Mutating a minibinder against an SCP2 sterol-binding domain

A phenylalanine, the second of an adjacent pair on a target helix, sits at the centre of this binding site. The target is an SCP2 sterol-binding domain-containing protein from an Acidimicrobiia bacterium, and the binder is a 71-residue minibinder. All structures and outcomes here are computed, and none has been checked by experiment.

Target sequence: MPEVAGVAARFLSAEWAERVTEAVRGHPGFGAAVEDIEFSVQFEIDQVPDGAAGRYYLDVADDDASLAIGTLGQADLTVRTDYATAAAISQGTLKIQSAFFGGKLAISGNVAKLLLNQRALDHLADAVSGLEVEY

Starting binder: MEREERREELERIKAIILVTAYKAGIELISELRKKVDISEETVEYLADILYDAIQKLKKILKEIIEEILEQ

In silico complex, binder last:
Amino acid sequence: MPEVAGVAARFLSAEWAERVTEAVRGHPGFGAAVEDIEFSVQFEIDQVPDGAAGRYYLDVADDDASLAIGTLGQADLTVRTDYATAAAISQGTLKIQSAFFGGKLAISGNVAKLLLNQRALDHLADAVSGLEVEY
Amino acid sequence: MEREERREELERIKAIILVTAYKAGIELISELRKKVDISEETVEYLADILYDAIQKLKKILKEIIEEILEQ
């Protein structure tokens, strides 16, 4: 059942993941940034509240991108953090660089691939900035 | 063809430099916290400075790579 105008998706829910996927697919800047690029990021979020998924992944391949609940299995890199940090970044109250240099993100795997695709991450953040999210 | 292979190697070197710079920034703040009680606001300020510096480095490295490849 659709909600009233300004419908909010619960952070880290399947609906949220679907809306993020729609937003990035519709974002010209993101699309251009990931053209002919393949990379994947597994997110592992600790201390998630009831009703939120603790694992989701971004998969970029075949000139397409999607965010899905679950575990990809062989992601290029893994980002581990807690719910408070993830929510603050999503709300815009904590800058990603602040979380990163402040030691709030544990990153393993092909970190170079992440940093080489910084423009894609910037466009991802822009693409999802307009989503109404319930925390 | 040789230019394409040279570009790929230079991009790889750029990635290594940038990863190294990011890791050094994490370690800098980590070591500082061990020696001085700094606020979260100070951490955020330092993080912005580090991020901006690394973005400038990234731009310079891009320009250097293009200059090398133009020779």
């Amino acid at each position: 059942m659709p909600e009233v105008a300004g419908v909010a998706a619960r952070f880290l829910s399947a609906e949220w993941a679907e809306r993020v996927t729609e937003a990035v697919r519709g974002h010209p800047g993101f699309g251009a940034a990931v053209e002919d690029i393949e990379f994947s990021v597994q997110f592992e979020i600790d201390q998630v509240p009831d009703g939120a998924a603790g694992r989701y992944y971004l998969d970029v391949a075949d000139d397409d991108a999607s965010l899905a609940i679950g575990t990809l299995g062989q992601a290029d890199l893994t980002v581990r953090t807690d719910y408070a940090t993830a929510a603050a970044i999503s709300q815009g109250t904590l800058k990603i660089q602040s979380a990163f240099f402040g030691g709030k993100l544990a990153i393993s795997g092909n970190v170079a691939k992440l940093l080489l695709n910084q423009r894609a991450l910037d466009h991802l953040a822009d693409a999802v900035s307009g989503l109404e999210v319930e925390y | 063809m040789e230019r394409e292979e040279r570009r790929e190697e230079l991009e790889r070197i750029k990635a290594i430099i940038l990863v190294t710079a990011y890791k050094a920034g994490i370690e800098l703040i980590s070591e500082l916290r061990k020696k001085v009680d700094i606020s979260e606001e100070t951490v955020e300020y330092l993080a912005d400075i580090l991020y901006d510096a690394i973005q400038k480095l990234k731009k310079i490295l891009k320009e250097i790579i293009e200059e090398i490849l133009e020779q």

That phenylalanine is target Phe101. At the start it is surrounded by Tyr22, Ile26 and Ile29 from binder helix 1 and by Ala47, Leu50 and Ile54 from helix 2. Below, residues numbered up to 71 are the binder's, and higher numbers are the target's. Each trial is compared with the parent sequence, meaning the best design so far.

Trial 1. How does Gly25Ala affect binding to the target? Prediction: Unfavourably, and the mutation is dropped. Gly25, in helix 1, lies just within reach of target Phe101, and with alanine there the binder has no reliable modelled placement. Even a methyl group may take up room that the ring needs.

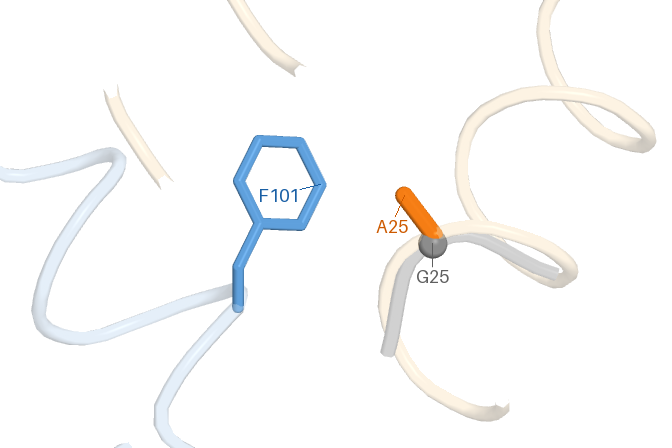
Gly25Ala is shown beside target Phe101, with the old residue in gray, the new one in orange and the target in blue. The close-ups each come from a single predicted structure, whose polar contacts are dashed; only those that persist from model to model count as bonds in the text.

Trial 2. Does Lys58Glu tend to improve or spoil binding? Prediction: It seems to do neither, so the parent sequence stays. Lys58 in helix 2 grazes target Leu115 and Gln118, while glutamate grazes only Gln118. So marginal a position appears to tolerate a reversal of charge.

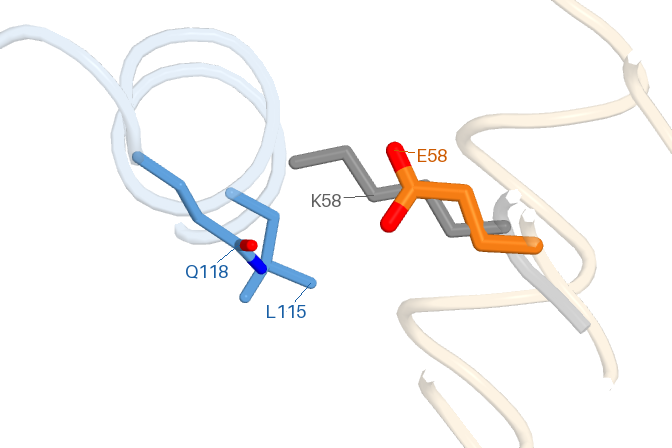
Lys58Glu is shown with target Leu115 and Gln118.

Trial 3. Does Ile26Arg confer improved recognition of the target? Prediction: Yes, recognition improves greatly, and Arg26 joins the parent sequence. Like isoleucine, arginine rests against target Phe100 and Phe101 from helix 1, but it adds a hydrogen bond to the Leu105 backbone. Its long hydrocarbon stem probably preserves the nonpolar contact while its tip reaches a polar partner.

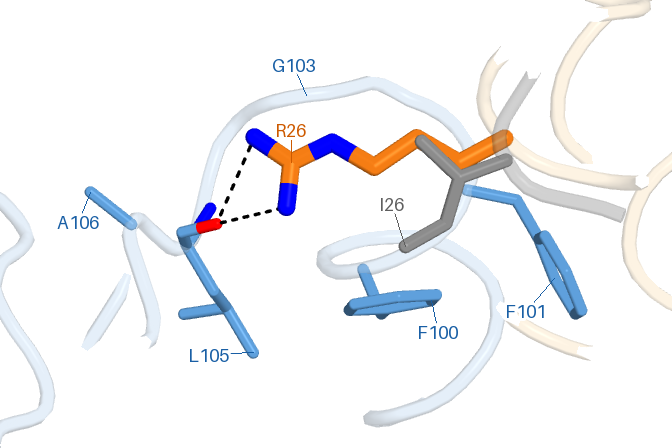
Ile26Arg is shown with target Phe100, Phe101 and Leu105.

Trial 4. Does the Arg12Gln+Gly25Leu+Ile29Arg variant still hold onto the target as well as before? Prediction: No, it holds on far less well and is discarded. In helix 1 of the parent sequence, Arg12 skims target Leu116, Gly25 skims Phe101 and Ile29 presses against that ring. The variant finds no convincing binding position. Crowding at 25 would agree with trial 1, but the charge at 29 could also contribute.

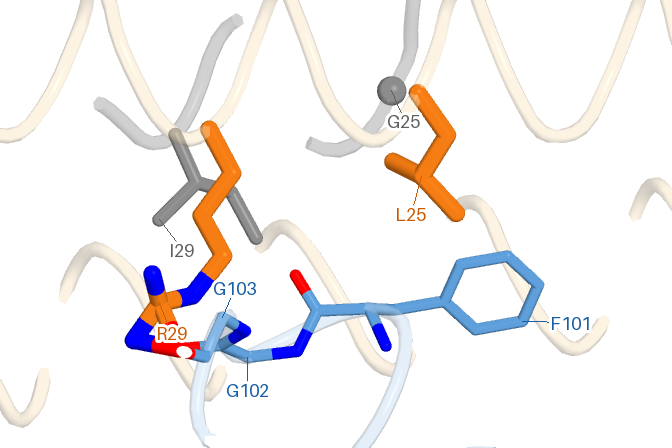
Gly25Leu and Ile29Arg are shown with target Phe101, Gly102 and Gly103.

Trial 5. Does Val43Ala hurt or help binding? Prediction: It hurts badly, and valine stays. Val43 in helix 2 only brushes target Gly102. Alanine makes no lasting contact, and binder Ala47 also loses its packing against Ser98. The valine may help seat this helix, since its own slight contact hardly explains so large a loss.

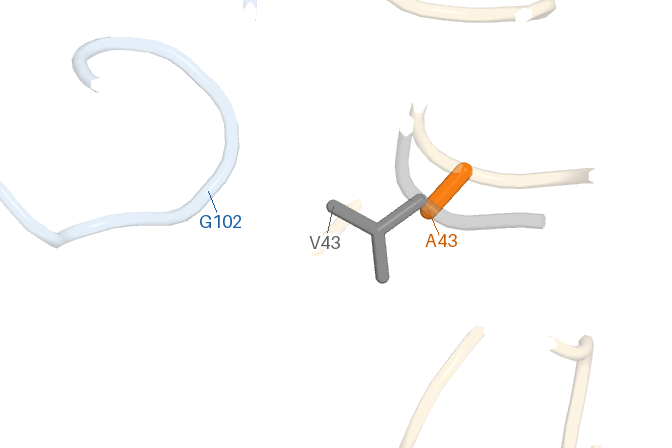
Val43Ala is shown with target Gly102.

Trial 6. What is the effect of Arg12Val on binding? Prediction: Neutral, and the parent sequence is retained. Either side chain at this helix 1 position merely grazes target Leu116, which suggests that the charge matters little. Binder Ile54 comes away from Phe101 at no evident cost.

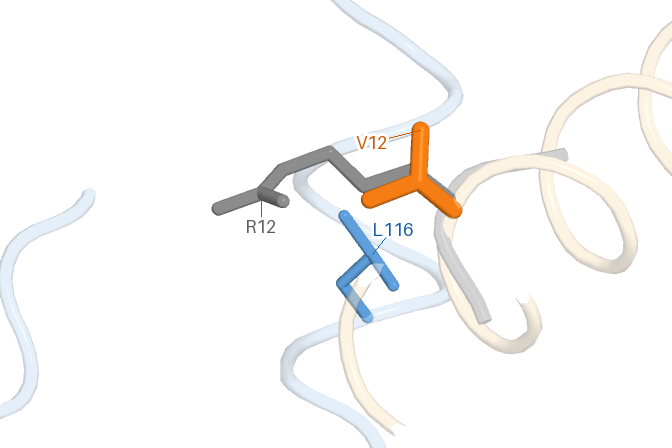
Arg12Val is shown with target Leu116.

Trial 7. Is Arg12Ile+Ala15His+Val19Met likely to improve or spoil binding? Prediction: It tends to spoil it and is not kept. Along helix 1, position 12 loses its faint contact with target Leu116. Ala15 meets Ala112 and Leu116, whereas histidine meets only Leu116. Val19 covers Val111, Ala112 and Leu115, whereas methionine keeps only Val111. Binder Glu44 gains contact with Leu94, but the larger residues at 15 and 19 may together fit the nonpolar target helix less closely.

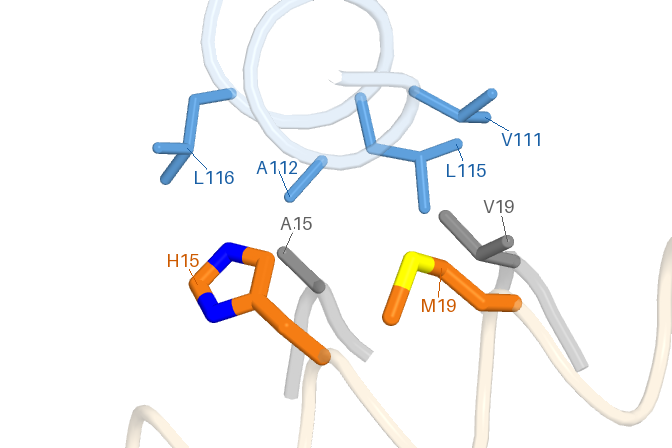
Ala15His and Val19Met are shown with target Val111, Ala112, Leu115 and Leu116.

Trial 8. Does Leu18Val improve recognition of the target? Prediction: No, recognition is essentially unaffected, and the mutation is left behind. Leu18 in helix 1 brushes target Leu115, while valine settles against Leu116. Binder Arg26 gains a hydrogen bond to the Phe100 backbone and Tyr51 reaches Gln118 and Asp122, but Val19 leaves Val111. New contacts need not add up to a better design.

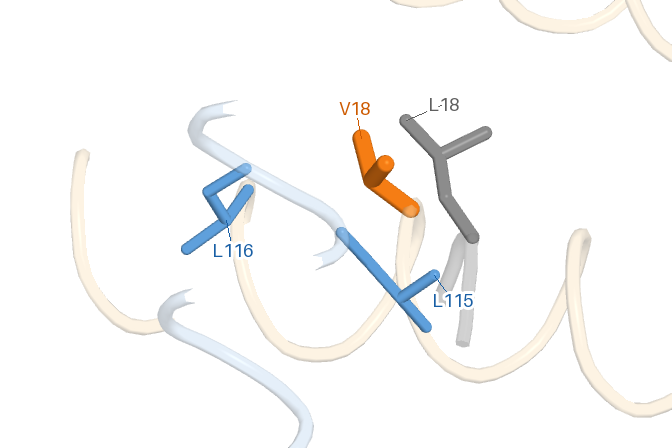
Leu18Val is shown with target Leu115 and Leu116.

Trial 9. Does Ile29Arg+Glu44Ile+Ala47Val hold the target as well as the parent sequence does? Prediction: No, its hold is much weaker, and it is set aside. Beforehand, Ile29 lies against target Phe101, Glu44 against Ser98 and Ala47 against both. Afterwards, no dependable arrangement of the complex emerges. Charge beside the ring or a branched residue at 47 could be responsible, but no mutation is tested separately.

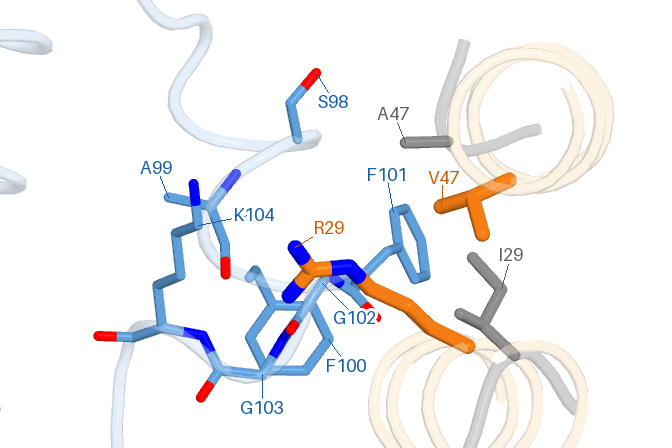
Ile29Arg and Ala47Val are shown by target Ser98 through Lys104, with the variant laid onto the pose of the parent sequence.

Trial 10. Does Glu11Leu+Tyr22Trp+Leu50Trp help or hurt binding? Prediction: It hurts, so the parent sequence stands. Position 11 still skims target Leu116. Trp22 keeps the tyrosine's contacts with Phe100 and Phe101 and adds Leu115, while Trp50 meets Phe101 as leucine does. Binder Arg26 gains a bond to the Phe100 backbone and Arg33 leans on Gly102, but Ile54 leaves Phe101. These contacts do not clearly explain the loss, though the tryptophans may crowd the ring.

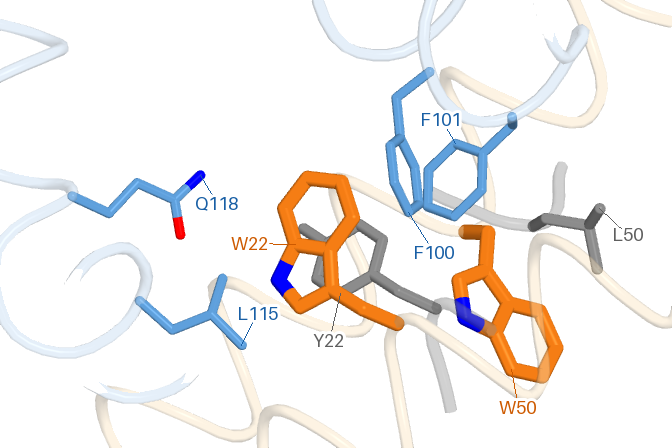
Tyr22Trp and Leu50Trp are shown with target Phe100, Phe101, Leu115 and Gln118.

Trial 11. How would you characterise the effect of Arg33Gln? Prediction: Favourable, as binding improves, and Gln33 is carried forward. Both residues hydrogen-bond from helix 1 to the backbone of target Gly102. Binder Arg26, however, moves its backbone bond from Leu105 to Phe101 and settles against Gly103, while Ile54 loses contact with Phe101. Removing a nearby positive charge may let Arg26 sit more comfortably.

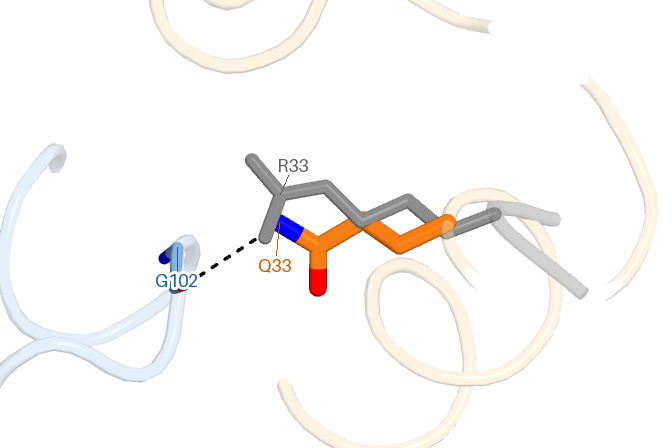
Arg33Gln is shown with target Gly102.

Trial 12. Would Arg12Asn+Ala47Arg+Lys58Ala tend to improve or spoil binding? Prediction: It spoils it severely and is dropped. Arg12 and Lys58 only brush target Leu116 and Gln118 respectively, whereas Ala47 is tucked against Gln97, Ser98 and Phe101. The variant cannot be placed with confidence. Arginine in that small space is the likeliest cause, although it is not tested alone.

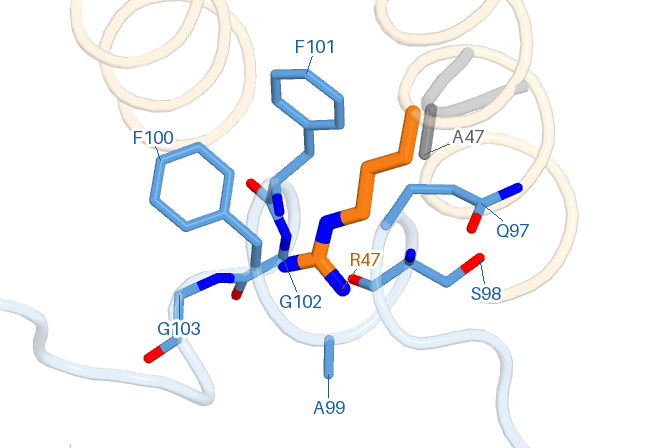
Ala47Arg is shown by target Gln97 through Gly103, with the variant laid onto the pose of the parent sequence.

Trial 13. Does Ala15Val confer better recognition? Prediction: No, recognition is about the same, and alanine stays. Valine keeps the contacts with target Ala112 and Leu116 and adds Leu115, but binder Val19, a turn along helix 1, loses Val111 and Ala112. The gain and loss in nonpolar contact may cancel.

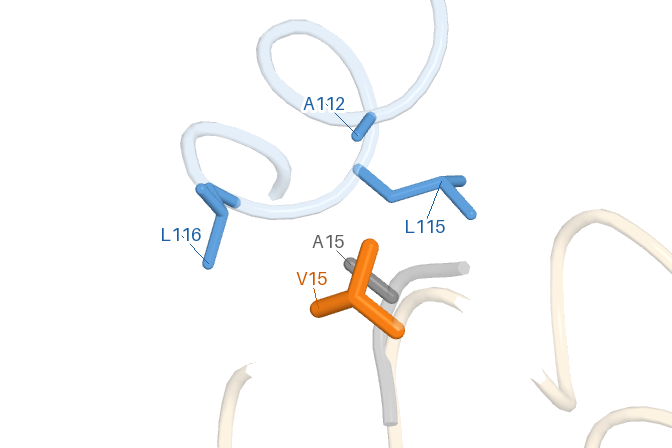
Ala15Val is shown with target Ala112, Leu115 and Leu116.

Trial 14. Does the Tyr51Leu variant hold on as well as before? Prediction: No, it holds on far less well, and tyrosine is retained. Both residues lie against target Gln97 from helix 2, but with leucine, binder Asp48 loses its hydrogen bond to Gln97. The broad, flat ring may support the glutamine in a way that a branched side chain cannot.

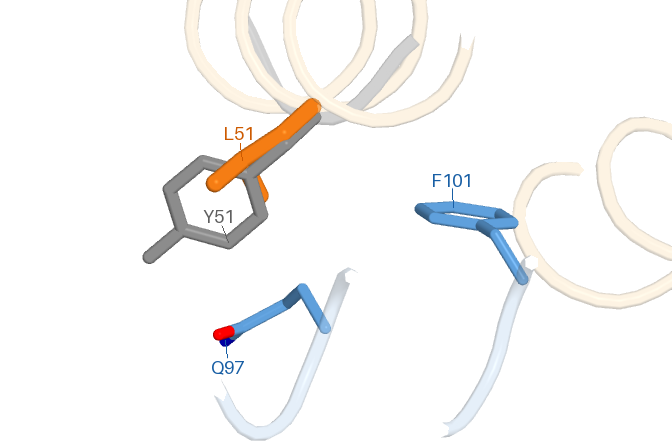
Tyr51Leu is shown with target Gln97 and Phe101.

Trial 15. Is binding hurt or helped by Arg12Gln+Ala47Gly+Asp48Leu? Prediction: It is greatly hurt, and none of these is kept. Position 12 still grazes target Leu116. Glycine gives up alanine's fit against Gln97, Ser98 and Phe101, scarcely reaching the ring. Leu48 touches Lys95 and Gln97 but cannot make aspartate's salt bridge and hydrogen bond, and binder Gln33 loses its bond to Gly102. Lost packing, lost charge pairing and a more flexible helix 2 could all contribute.

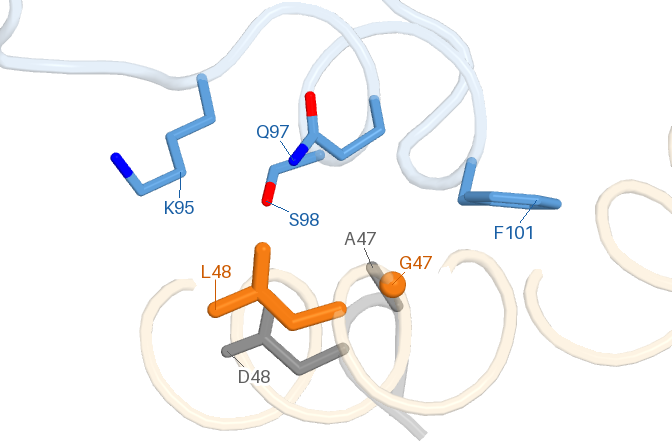
Ala47Gly and Asp48Leu are shown with target Lys95, Gln97, Ser98 and Phe101.

Trial 16. What effect does Leu18Gln+Thr20Glu+Ala47Ser have on binding? Prediction: A favourable one, and this variant becomes the parent sequence. Gln18 rests against target Leu115, which leucine only brushes, while position 20 has no stable contact before or after. Ser47 keeps Ser98 and Phe101 but not Gln97. The hydrogen bonds from binder Gln33 to Gly102 and from Asp48 to Gln97 disappear. Closer packing at 18 may help, and serine seems small enough for its site, but no single mutation can be credited.

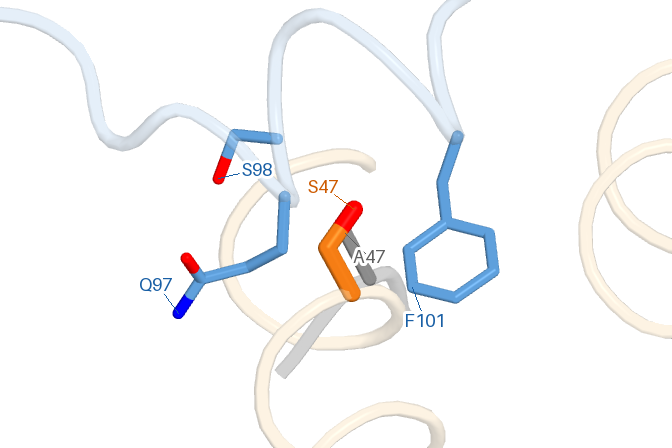
Ala47Ser is shown with target Gln97, Ser98 and Phe101.

Trial 17. Does Tyr22Val tend to improve binding or spoil it? Prediction: It spoils it by a wide margin, so Tyr22 stays. From helix 1, tyrosine spans target Phe100, Phe101 and Leu115, whereas valine reaches only Phe100. Binder Gln18 also loses Leu115, and Arg26 loses Gly103. Valine appears too short to fill this hydrophobic space.

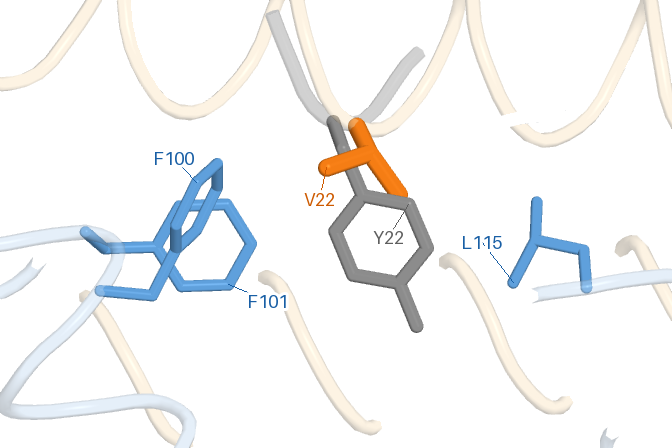
Tyr22Val is shown with target Phe100, Phe101 and Leu115.

Trial 18. Is the target recognised better with Ile29Trp? Prediction: No, recognition worsens sharply, and isoleucine is kept. Both residues contact target Phe101, but with tryptophan, binder Arg26 loses its bond to the Phe101 backbone and its contact with Gly103, and Gln18 leaves Leu115. The bulky indole may nudge helix 1 out of place.

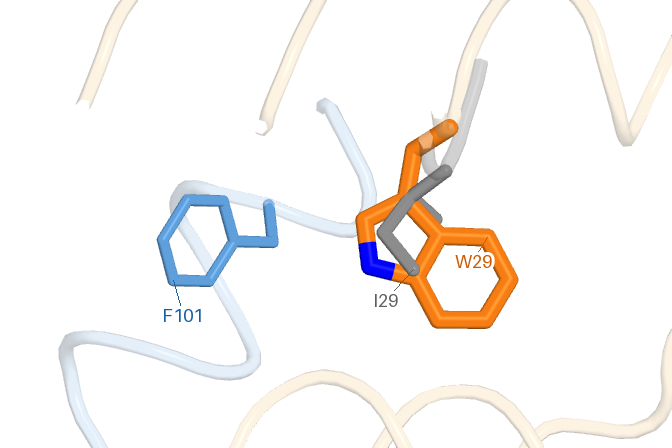
Ile29Trp is shown with target Phe101.

Trial 19. Does Glu11Trp+Ile16Leu+Asp48Gln hold onto the target as well as before? Prediction: No, it holds on less well and is not adopted. Positions 11 and 16 still only skim target Leu116 and Ala112 respectively. Gln48 replaces the salt bridge to Lys95 with hydrogen bonds to Lys95 and Gln97, and binder Gln33 regains its bond to Gly102. Neutral bonds may not repay the lost charge pair, although the other mutations could share the blame.

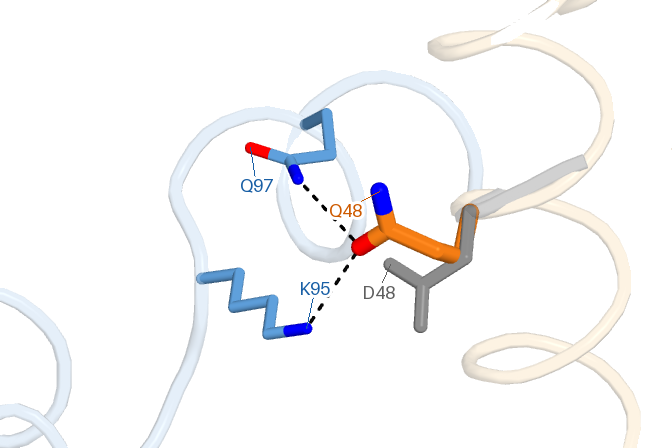
Asp48Gln is shown with target Lys95 and Gln97.

The best design overall comes from trial 16 and carries Leu18Gln+Thr20Glu+Ile26Arg+Arg33Gln+Ala47Ser. It is predicted to bind far better than the starting design, and its interface is modelled with confidence.

Final binder: MEREERREELERIKAIIQVEAYKAGRELISELQKKVDISEETVEYLSDILYDAIQKLKKILKEIIEEILEQ

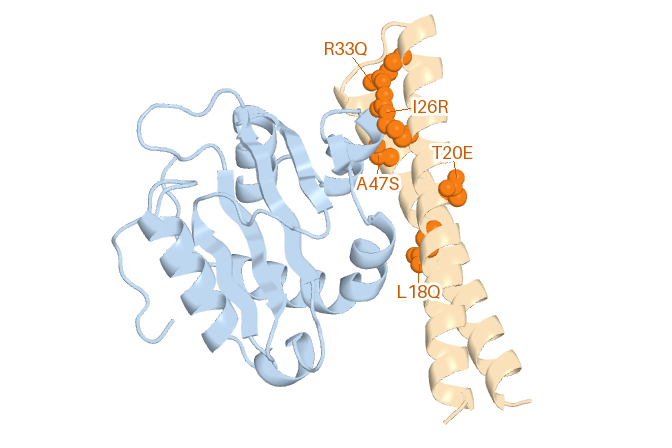
The final complex shows the target in pale blue and the binder in pale orange, with side chains that differ from the start as orange spheres.

The predictions favour a binder that fits closely around target Phe101 using positions 22, 26, 29, 47 and 50. Tyrosine suits 22, where it also reaches Phe100 and Leu115, and medium aliphatic residues suit 29 and 50. Arginine at 26 gives the clearest gain, combining packing with hydrogen bonding to the target backbone, and glutamine is preferred to arginine nearby at 33. Space appears tight at 25, which favours glycine, and at 47, which accepts alanine or serine.

Around this core, the favoured design sets Ala15, Gln18 and Val19 against the nonpolar target surface from Val111 to Leu116. It keeps Val43, lays Tyr51 against Gln97, and pairs acidic Glu40 and Asp48 with target Lys104 and Lys95 respectively. The predictions argue against the smaller residues tried at 22, 43 and 51, and against added bulk at 25 or 29. Less certainly, because the evidence comes from combined mutations, they also discourage large residues or glycine at 47 and removal of the charge at 48.